# A nanobody against an ArnR1-like winged helix protein

A glycine, the one amino acid without a side chain, sits in a helix of our target, an ArnR1-like winged helix-turn-helix domain-containing protein from Methanomicrobiales. The sequence, possibly just one domain of the protein, was: MNDPGMEEQIFETAIRMQLCGKKTLEMTFSPRRIRVLLPPKRMLASESQVPVSKVTAFLAEMEQKNLIHAEQRGGMWSTEKGNRIIAGLLATKYRKEAAEVLGETVLRDLLKRL

Our binder, a nanobody, began as: QVQLQESGGGLVQAGGSLRLSCAASAALSEFDWVGWYRQAPGKERAAAAAASSDGYTIAADSVKGRFTISRDNAKNTVYLQMNSLKPEDTAVYYCAAILFEEPPYFYWGQGTQVTVSS

The predicted pose of the binder on its target:
Amino acid sequence: MNDPGMEEQIFETAIRMQLCGKKTLEMTFSPRRIRVLLPPKRMLASESQVPVSKVTAFLAEMEQKNLIHAEQRGGMWSTEKGNRIIAGLLATKYRKEAAEVLGETVLRDLLKRL
Amino acid sequence: QVQLQESGGGLVQAGGSLRLSCAASAALSEFDWVGWYRQAPGKERAAAAAASSDGYTIAADSVKGRFTISRDNAKNTVYLQMNSLKPEDTAVYYCAAILFEEPPYFYWGQGTQVTVSS
Repeated sequence: MNDPGMEEQIFETAIRMQLCGKKTLEMTFSPRRIRVLLPPKRMLASESQVPVSKVTAFLAEMEQKNLIHAEQRGGMWSTEKGNRIIAGLLATKYRKEAAEVLGETVLRDLLKRL
Repeated sequence: QVQLQESGGGLVQAGGSLRLSCAASAALSEFDWVGWYRQAPGKERAAAAAASSDGYTIAADSVKGRFTISRDNAKNTVYLQMNSLKPEDTAVYYCAAILFEEPPYFYWGQGTQVTVSS
């Protein structure tokens, strides 16, 4: 994979799997922070048709860039910086699917806060 | 009020190339995302390609590998390079600028027609 937007591809795969597949988007909300849960790396690898070792390297690089954060109790979550990429996906490529899952009002509020 | 002005549309043969330009009245760095939407006859407007201020890009699956978005911050201009054009790419192309924190959230250009003949 030699696409310079690999971070967007990981977030895109995560968003597609949730919105188009499961019809859900799993998040936590607090007054100053919203976090979006990423699927496990093996599922990301399978969905994107990329070896698990390569996804692992991309996730490590994304964590180094403060785009995602691995929680002590499990799960890989988006950061504030990563949320800007996710917001772009929800506002552009996956807007229809996001509106179907969240409703237009909730989607608009989410885009303002991400 | 932000103004966006598209140019570069026109008639092109299938397999050909075209470059769209969008000049913004404000610095591109002030927007979270800038990009291009298109509306084909009988269809809803949909995102074709977009770029963030941090350099991340998003493209619709139907145009991946064929369309490239780029920015010239010094000229406040965003470009869409369209290669290997197909009749299915025929649409009105709209420049868009997105600022998530303030209404109206989306700023739109007037649109430029791209027609791809077989």

Every structure was a model, and every effect on binding was computed rather than measured. Nanobody numbering ran straight along the chain, following no antibody scheme. A script chose the edits, and each variant was compared with the template, the best design up to that point. The starting template had no reliable pose on the target.

## 1. p.Asp32Arg

We began by reversing a charge in the binder's CDR1, where Asp32 had no assignable partners. This binder was predicted to underperform the template. It still lacked a credible pose, so contacts offered no explanation, and aspartate stayed.

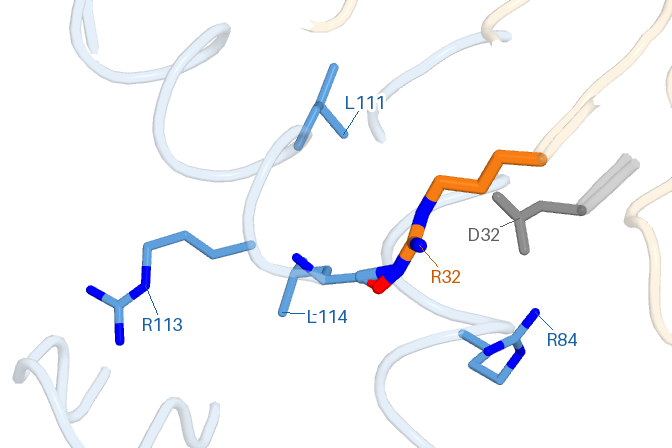
The p.Asp32Arg edit with target Arg84, Leu111, Arg113 and Leu114; close-ups show the old side chain in gray, the new in orange and target residues in blue. Each close-up shows one of several predicted models, with close polar atoms joined by dashes; the text follows the consensus of the predictions, so the two can differ.

## 2. p.Tyr105Glu

Next, the binder's Tyr105 in CDR3, its contacts equally unknown, gave up its ring for an acid. Predicted binding trailed the template's. No dependable pose emerged, and the edit was dropped.

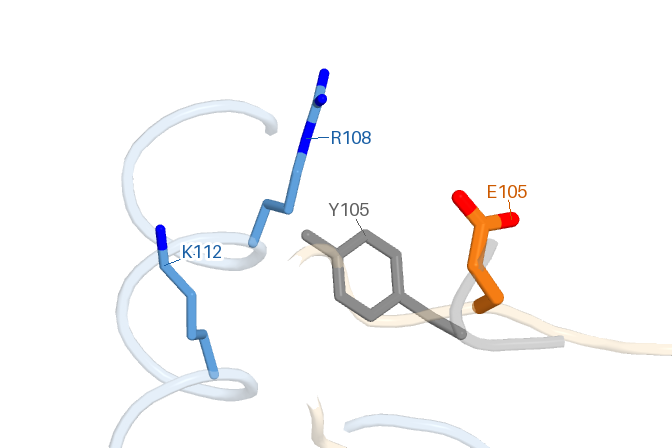
The p.Tyr105Glu edit with target Arg108 and Lys112.

## 3. p.Tyr105Val

The same tyrosine then became a small, branched hydrophobe. Under this edit, computed affinity moved downward, with the pose unresolved. The two substitutions together hinted that the ring was useful, and we kept it.

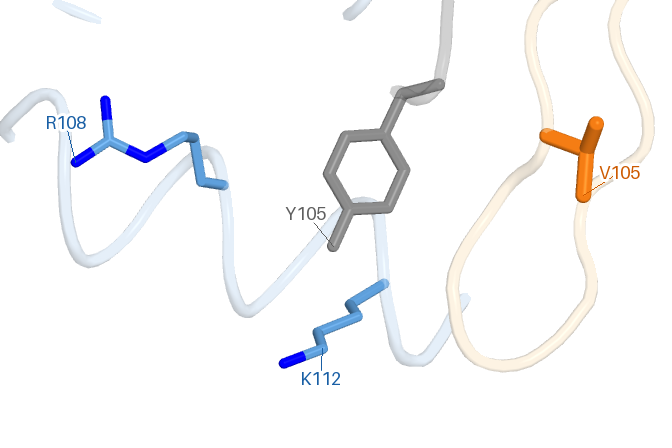
The p.Tyr105Val edit with target Arg108 and Lys112.

## 4. p.Phe100Trp

Elsewhere in CDR3, the binder's Phe100, also without known partners, grew into tryptophan. The complex showed impaired binding in the prediction. Without a trustworthy pose we could not say why, and phenylalanine remained.

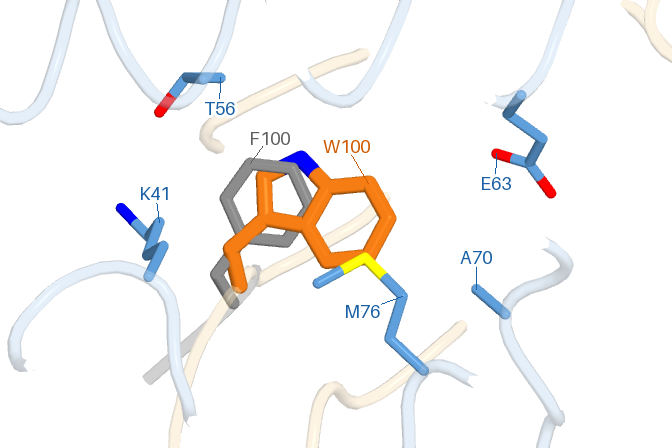
The p.Phe100Trp edit with target Lys41, Thr56, Glu63, Ala70 and Met76, the old binder laid onto the new pose.

## 5. p.Phe106Gln

Here a polar amide replaced the binder's Phe106, another CDR3 ring we could not place. The model rated this variant as likely looser than the template. Its pose was again uncertain, and it was set aside.

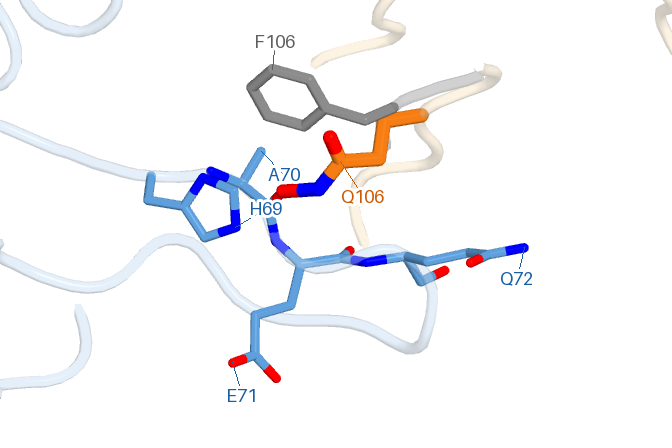
The p.Phe106Gln edit with target His69, Ala70, Glu71 and Gln72, the old binder laid onto the new pose.

## 6. p.Thr57Ile

In CDR2, the binder's Thr57, with no established contacts, became isoleucine, still branched but larger and nonpolar. The edit appeared highly beneficial to predicted binding and gave us a new template.

Now we had a convincing pose. Ile57 lay against the target's Asn2, Asp3 and Pro4, while its backbone hydrogen-bonded to target Glu8. Presumably the extra hydrocarbon gave that N-terminal loop a surface to settle on.

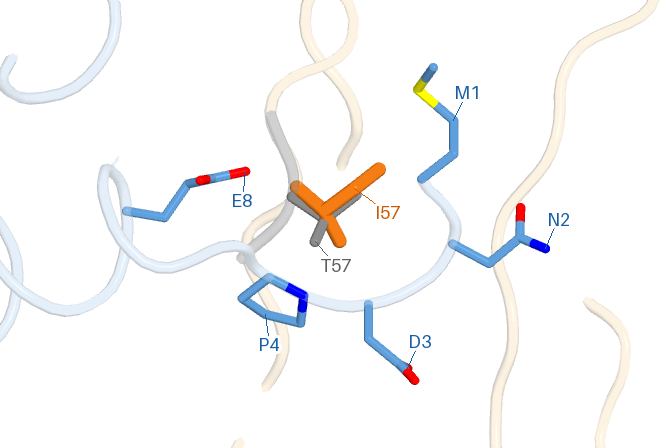
The p.Thr57Ile edit with target Met1, Asn2, Asp3, Pro4 and Glu8.

## 7. p.Phe100Leu

In this pose, the binder's Phe100 rested on target Ala87, Ala91 and Leu111. Carrying leucine instead, the binder was predicted to fall far short of the template, which we retained.

Leucine reached Ala87 and Leu111 but missed Ala91. The binder's Tyr105 also left target Arg108, although its Glu102 met target Lys112. A flat ring probably spanned this nonpolar patch better.

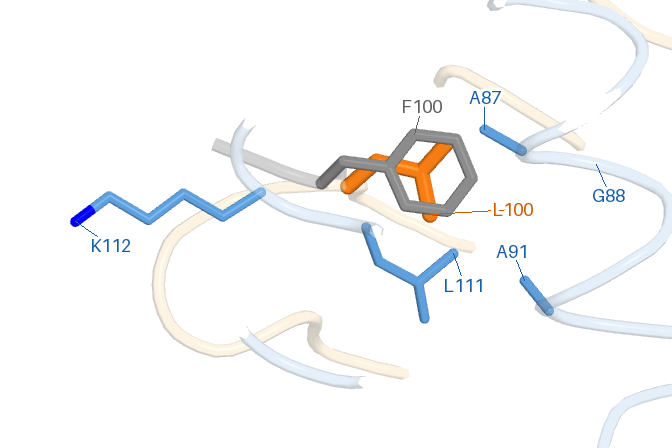
The p.Phe100Leu edit with target Ala87, Gly88, Ala91, Leu111 and Lys112.

## 8. p.Asp54Tyr

The binder's Asp54, in CDR2, formed a salt bridge with target Arg84 until this edit made it tyrosine. Modelled binding lagged far behind the template's, and aspartate stayed.

The pose itself became unreliable. That suggested the charge pair helped anchor the nanobody, though tyrosine's bulk may also have interfered.

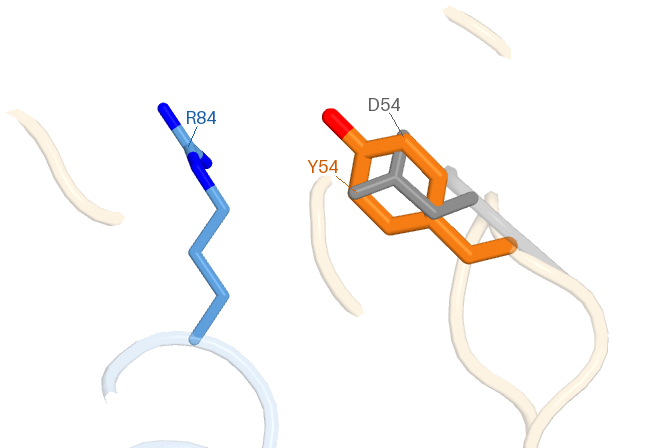
The p.Asp54Tyr edit with target Arg84.

## 9. p.Phe106Tyr

The binder's Phe106 only grazed target Ala91, and this edit added a hydroxyl to its ring. Predicted affinity moved upward, and the variant became the template.

Tyr106 both packed against Ala91 and hydrogen-bonded to its backbone. The hydroxyl apparently turned a glancing touch into a directed contact.

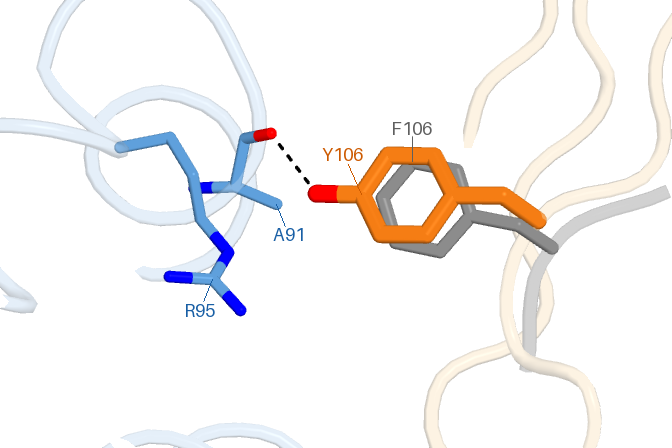
The p.Phe106Tyr edit with target Ala91 and Arg95.

## 10. p.Tyr106Trp

That tyrosine, with its double hold on target Ala91, was now exchanged for tryptophan. The complex showed severely impaired binding in the model, so tyrosine remained.

Tryptophan kept the packing but lost the hydrogen bond. The binder's Tyr105 slipped off target Arg108 and Lys112, while its Pro104 met Lys112. The wider ring seemingly disturbed CDR3 without replacing the hydroxyl.

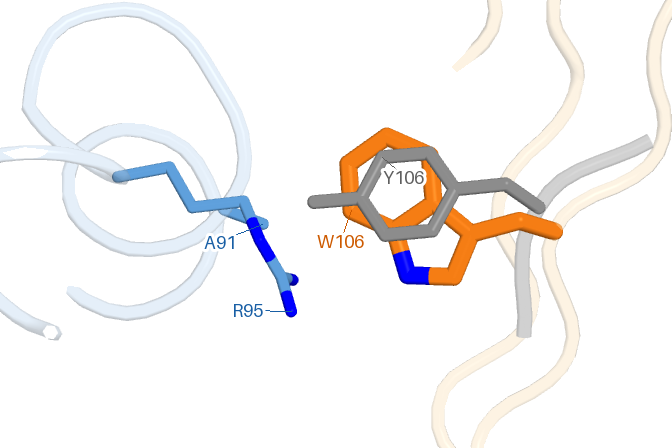
The p.Tyr106Trp edit with target Ala91 and Arg95.

## 11. p.Phe100Tyr

What would a hydroxyl do on the binder's Phe100, over target Ala87, Ala91 and Leu111? The prediction was a much looser binder, and the template stood.

Tyr100 kept all three contacts and added hydrogen bonds to the backbone of target Ala87 and Gly88. However, the binder's Trp33 lost its bond to the backbone of target Arg84, and its Ile57 left target Asp3 and Pro4. Accommodating the hydroxyl may have shifted the whole nanobody.

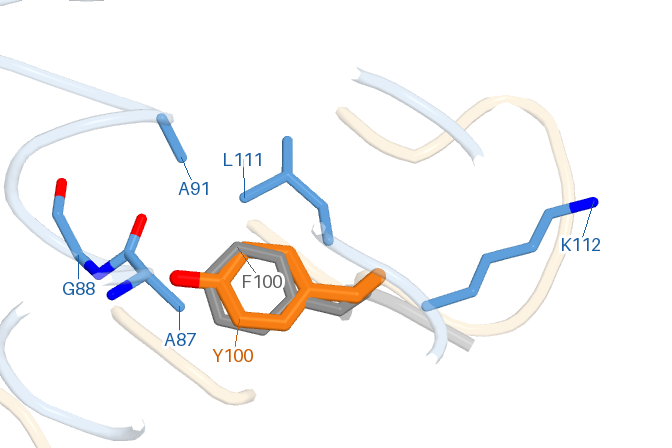
The p.Phe100Tyr edit with target Ala87, Gly88, Ala91, Leu111 and Lys112.

## 12. p.Phe100Leu

Leucine returned in the Tyr106 template, replacing the ring that touched target Ala87, Ala91 and Leu111. It appeared strongly detrimental to computed binding and was discarded.

Leu100 touched only Ala87. The binder's Trp33 lost its hydrogen bond, and its Tyr105 lost target Arg108 and Lys112. Binder Glu102 gained a salt bridge to Lys112 and binder Pro104 reached Leu111, but these evidently could not make up the loss.

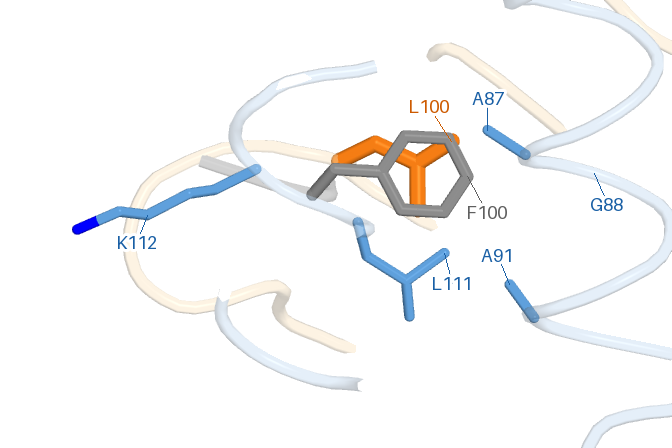
The p.Phe100Leu edit with target Ala87, Gly88, Ala91, Leu111 and Lys112.

## 13. p.Ile57Ser

In this template, the binder's Ile57 packed against target Asp3 and Pro4, with its backbone bonded to Glu8. A binder carrying serine there was predicted to underperform, so isoleucine stayed.

Serine kept the Glu8 bond and traded the packing for hydrogen bonds to the backbone of Asn2 and Asp3. The binder's Lys64 and Gly65 also lost touch with that loop, and its Tyr106 stopped packing on target Ala91. Polar bonds seemed a poor substitute for nonpolar coverage here.

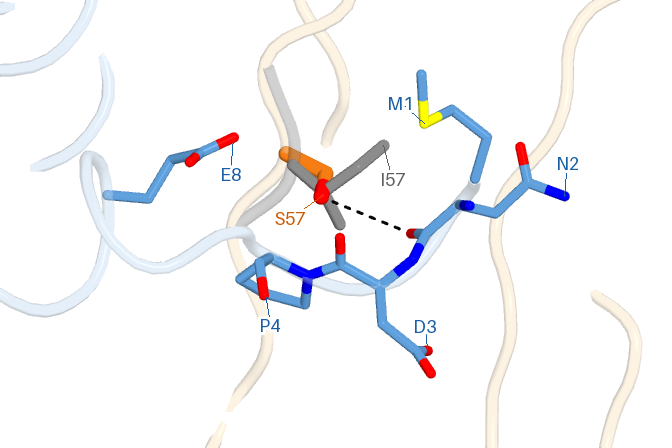
The p.Ile57Ser edit with target Met1, Asn2, Asp3, Pro4 and Glu8.

## 14. p.Pro103Asp

The binder's Pro103, in CDR3, had no lasting contact with the target, and this edit made it an acid. Predicted binding surpassed that of the template, which this variant replaced.

Asp103 formed salt bridges with target Arg108 and Lys112, one helical turn apart, and binder Tyr105 gained target Leu111. Some packing disappeared: binder Lys64 on Pro4, Tyr105 on Lys112 and Tyr106 on Ala91. Pairing one carboxylate with two positive side chains probably outweighed those losses.

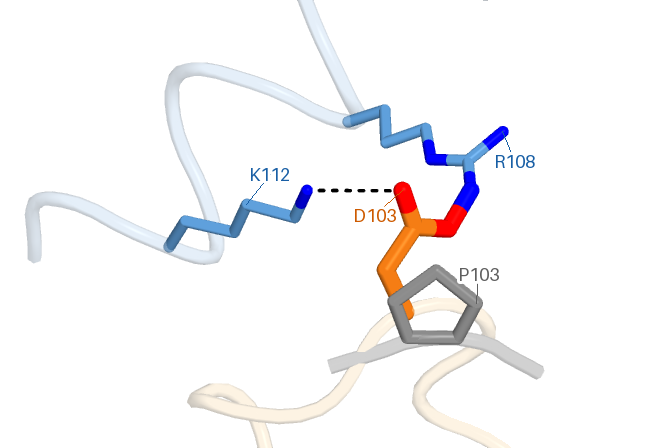
The p.Pro103Asp edit with target Arg108 and Lys112.

## 15. p.Phe100Tyr

With Asp103 in place, the binder's Phe100 still covered target Ala87, Ala91 and Leu111, and tyrosine was tried again. Computed affinity dropped steeply, leaving the template unchanged.

The bonds to the Ala87 and Gly88 backbone reappeared, but Ala91 packing vanished. This time no other contacts were lost, so the explanation was incomplete. Perhaps burying a hydroxyl against an already hydrogen-bonded helix cost more than it returned.

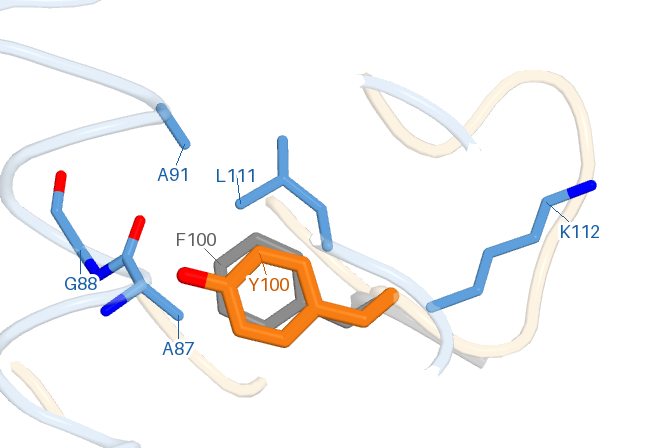
The p.Phe100Tyr edit with target Ala87, Gly88, Ala91, Leu111 and Lys112.

## 16. p.Ile57Thr

This edit restored the binder's original threonine where Ile57 lay on target Asn2, Asp3 and Pro4 and bonded to Glu8. The complex showed greatly weakened binding in the prediction, and we kept isoleucine.

Only the backbone bond to Glu8 survived at that position, and binder Ala59 lost Pro4 too. As with serine, a smaller polar side chain seemed unable to cover the loop.

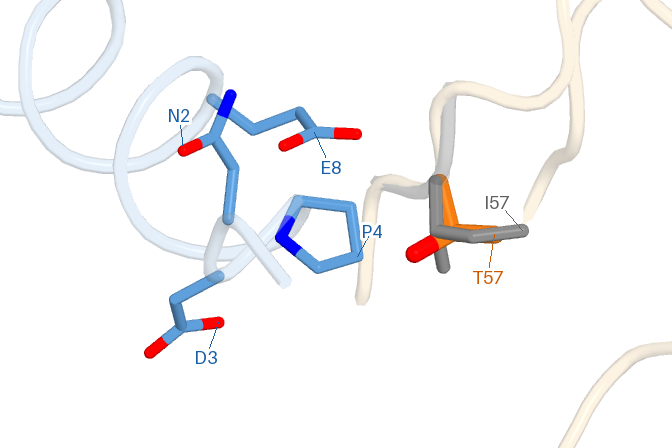
The p.Ile57Thr edit with target Asn2, Asp3, Pro4 and Glu8.

## 17. p.Trp33His

The binder's Trp33, in CDR1, lay over target Gly88 and hydrogen-bonded to the backbone of Arg84. With histidine there, the model judged the binder likely far looser, and the edit was rejected.

No reliable pose remained. Glycine leaves a hollow on a helix surface, and histidine was plausibly too small to fill it while reaching Arg84.

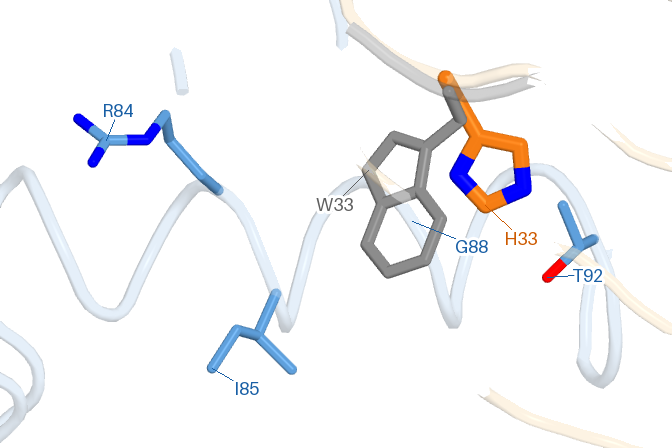
The p.Trp33His edit with target Arg84, Ile85, Gly88 and Thr92, the variant laid onto the earlier design's pose.

## 18. p.Phe100Leu

Leucine now replaced the binder's Phe100, over target Ala87, Ala91 and Leu111, in the Asp103 template. It appeared detrimental to predicted binding, though less severely than before, and was not kept.

Ala91 was again out of reach. The binder's Tyr105 left target Arg108 and Leu111, while its Pro104 moved onto both and onto Lys112. The loop seemed to rearrange without making up for the missing ring.

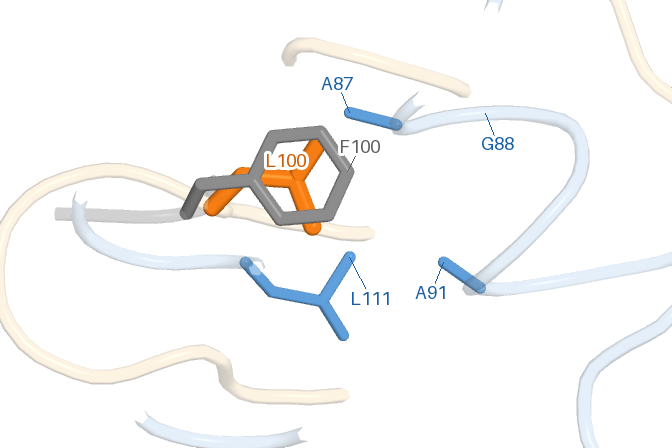
The p.Phe100Leu edit with target Ala87, Gly88, Ala91 and Leu111.

## What the target asked of a binder

The best design carried p.Thr57Ile+p.Pro103Asp+p.Phe106Tyr. It had a confidently modelled interface and was predicted to bind far better than the start. Its sequence was: QVQLQESGGGLVQAGGSLRLSCAASAALSEFDWVGWYRQAPGKERAAAAAASSDGYIIAADSVKGRFTISRDNAKNTVYLQMNSLKPEDTAVYYCAAILFEEDPYYYWGQGTQVTVSS

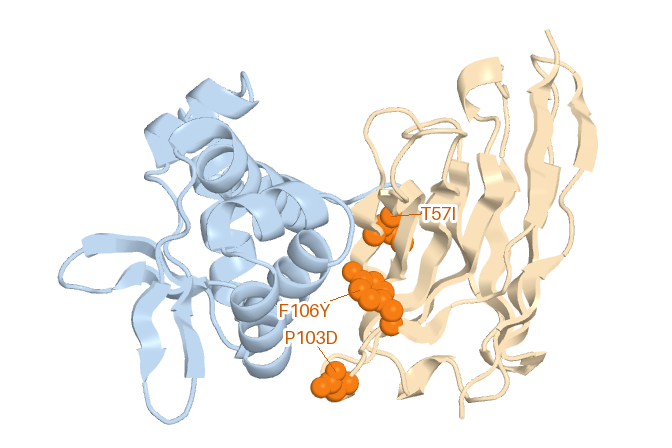
The whole final complex, with the target pale blue, the binder pale orange and side chains that differ from the start as orange spheres.

Along the target's Arg84-to-Ala91 helix, the predictions favored particular rings on the binder: Trp33 over Gly88, Phe100 across Ala87, Ala91 and nearby Leu111, and Tyr106 bonded to the Ala91 backbone. They also favored binder acids facing the target's positive charges, Asp54 at Arg84 and Asp103 at Arg108 and Lys112, with binder Tyr105 packed alongside. The target's N-terminal loop was best served by nonpolar Ile57.

Other modelled contacts went untested. The binder's Tyr56 and Ile58 packed on target residues including Ile85 and Leu89, and its framework contributed Tyr37 against Thr92 and salt bridges from Asp61 to Lys93 and Lys64 to Glu12.

The predictions argued against small polar residues at binder position 57, against losing the acid at 54, and against resizing the rings at 33, 100 and 106. Above all, they did not reward hydrogen bonds indiscriminately: the hydroxyl favored at position 106 was one to avoid at position 100.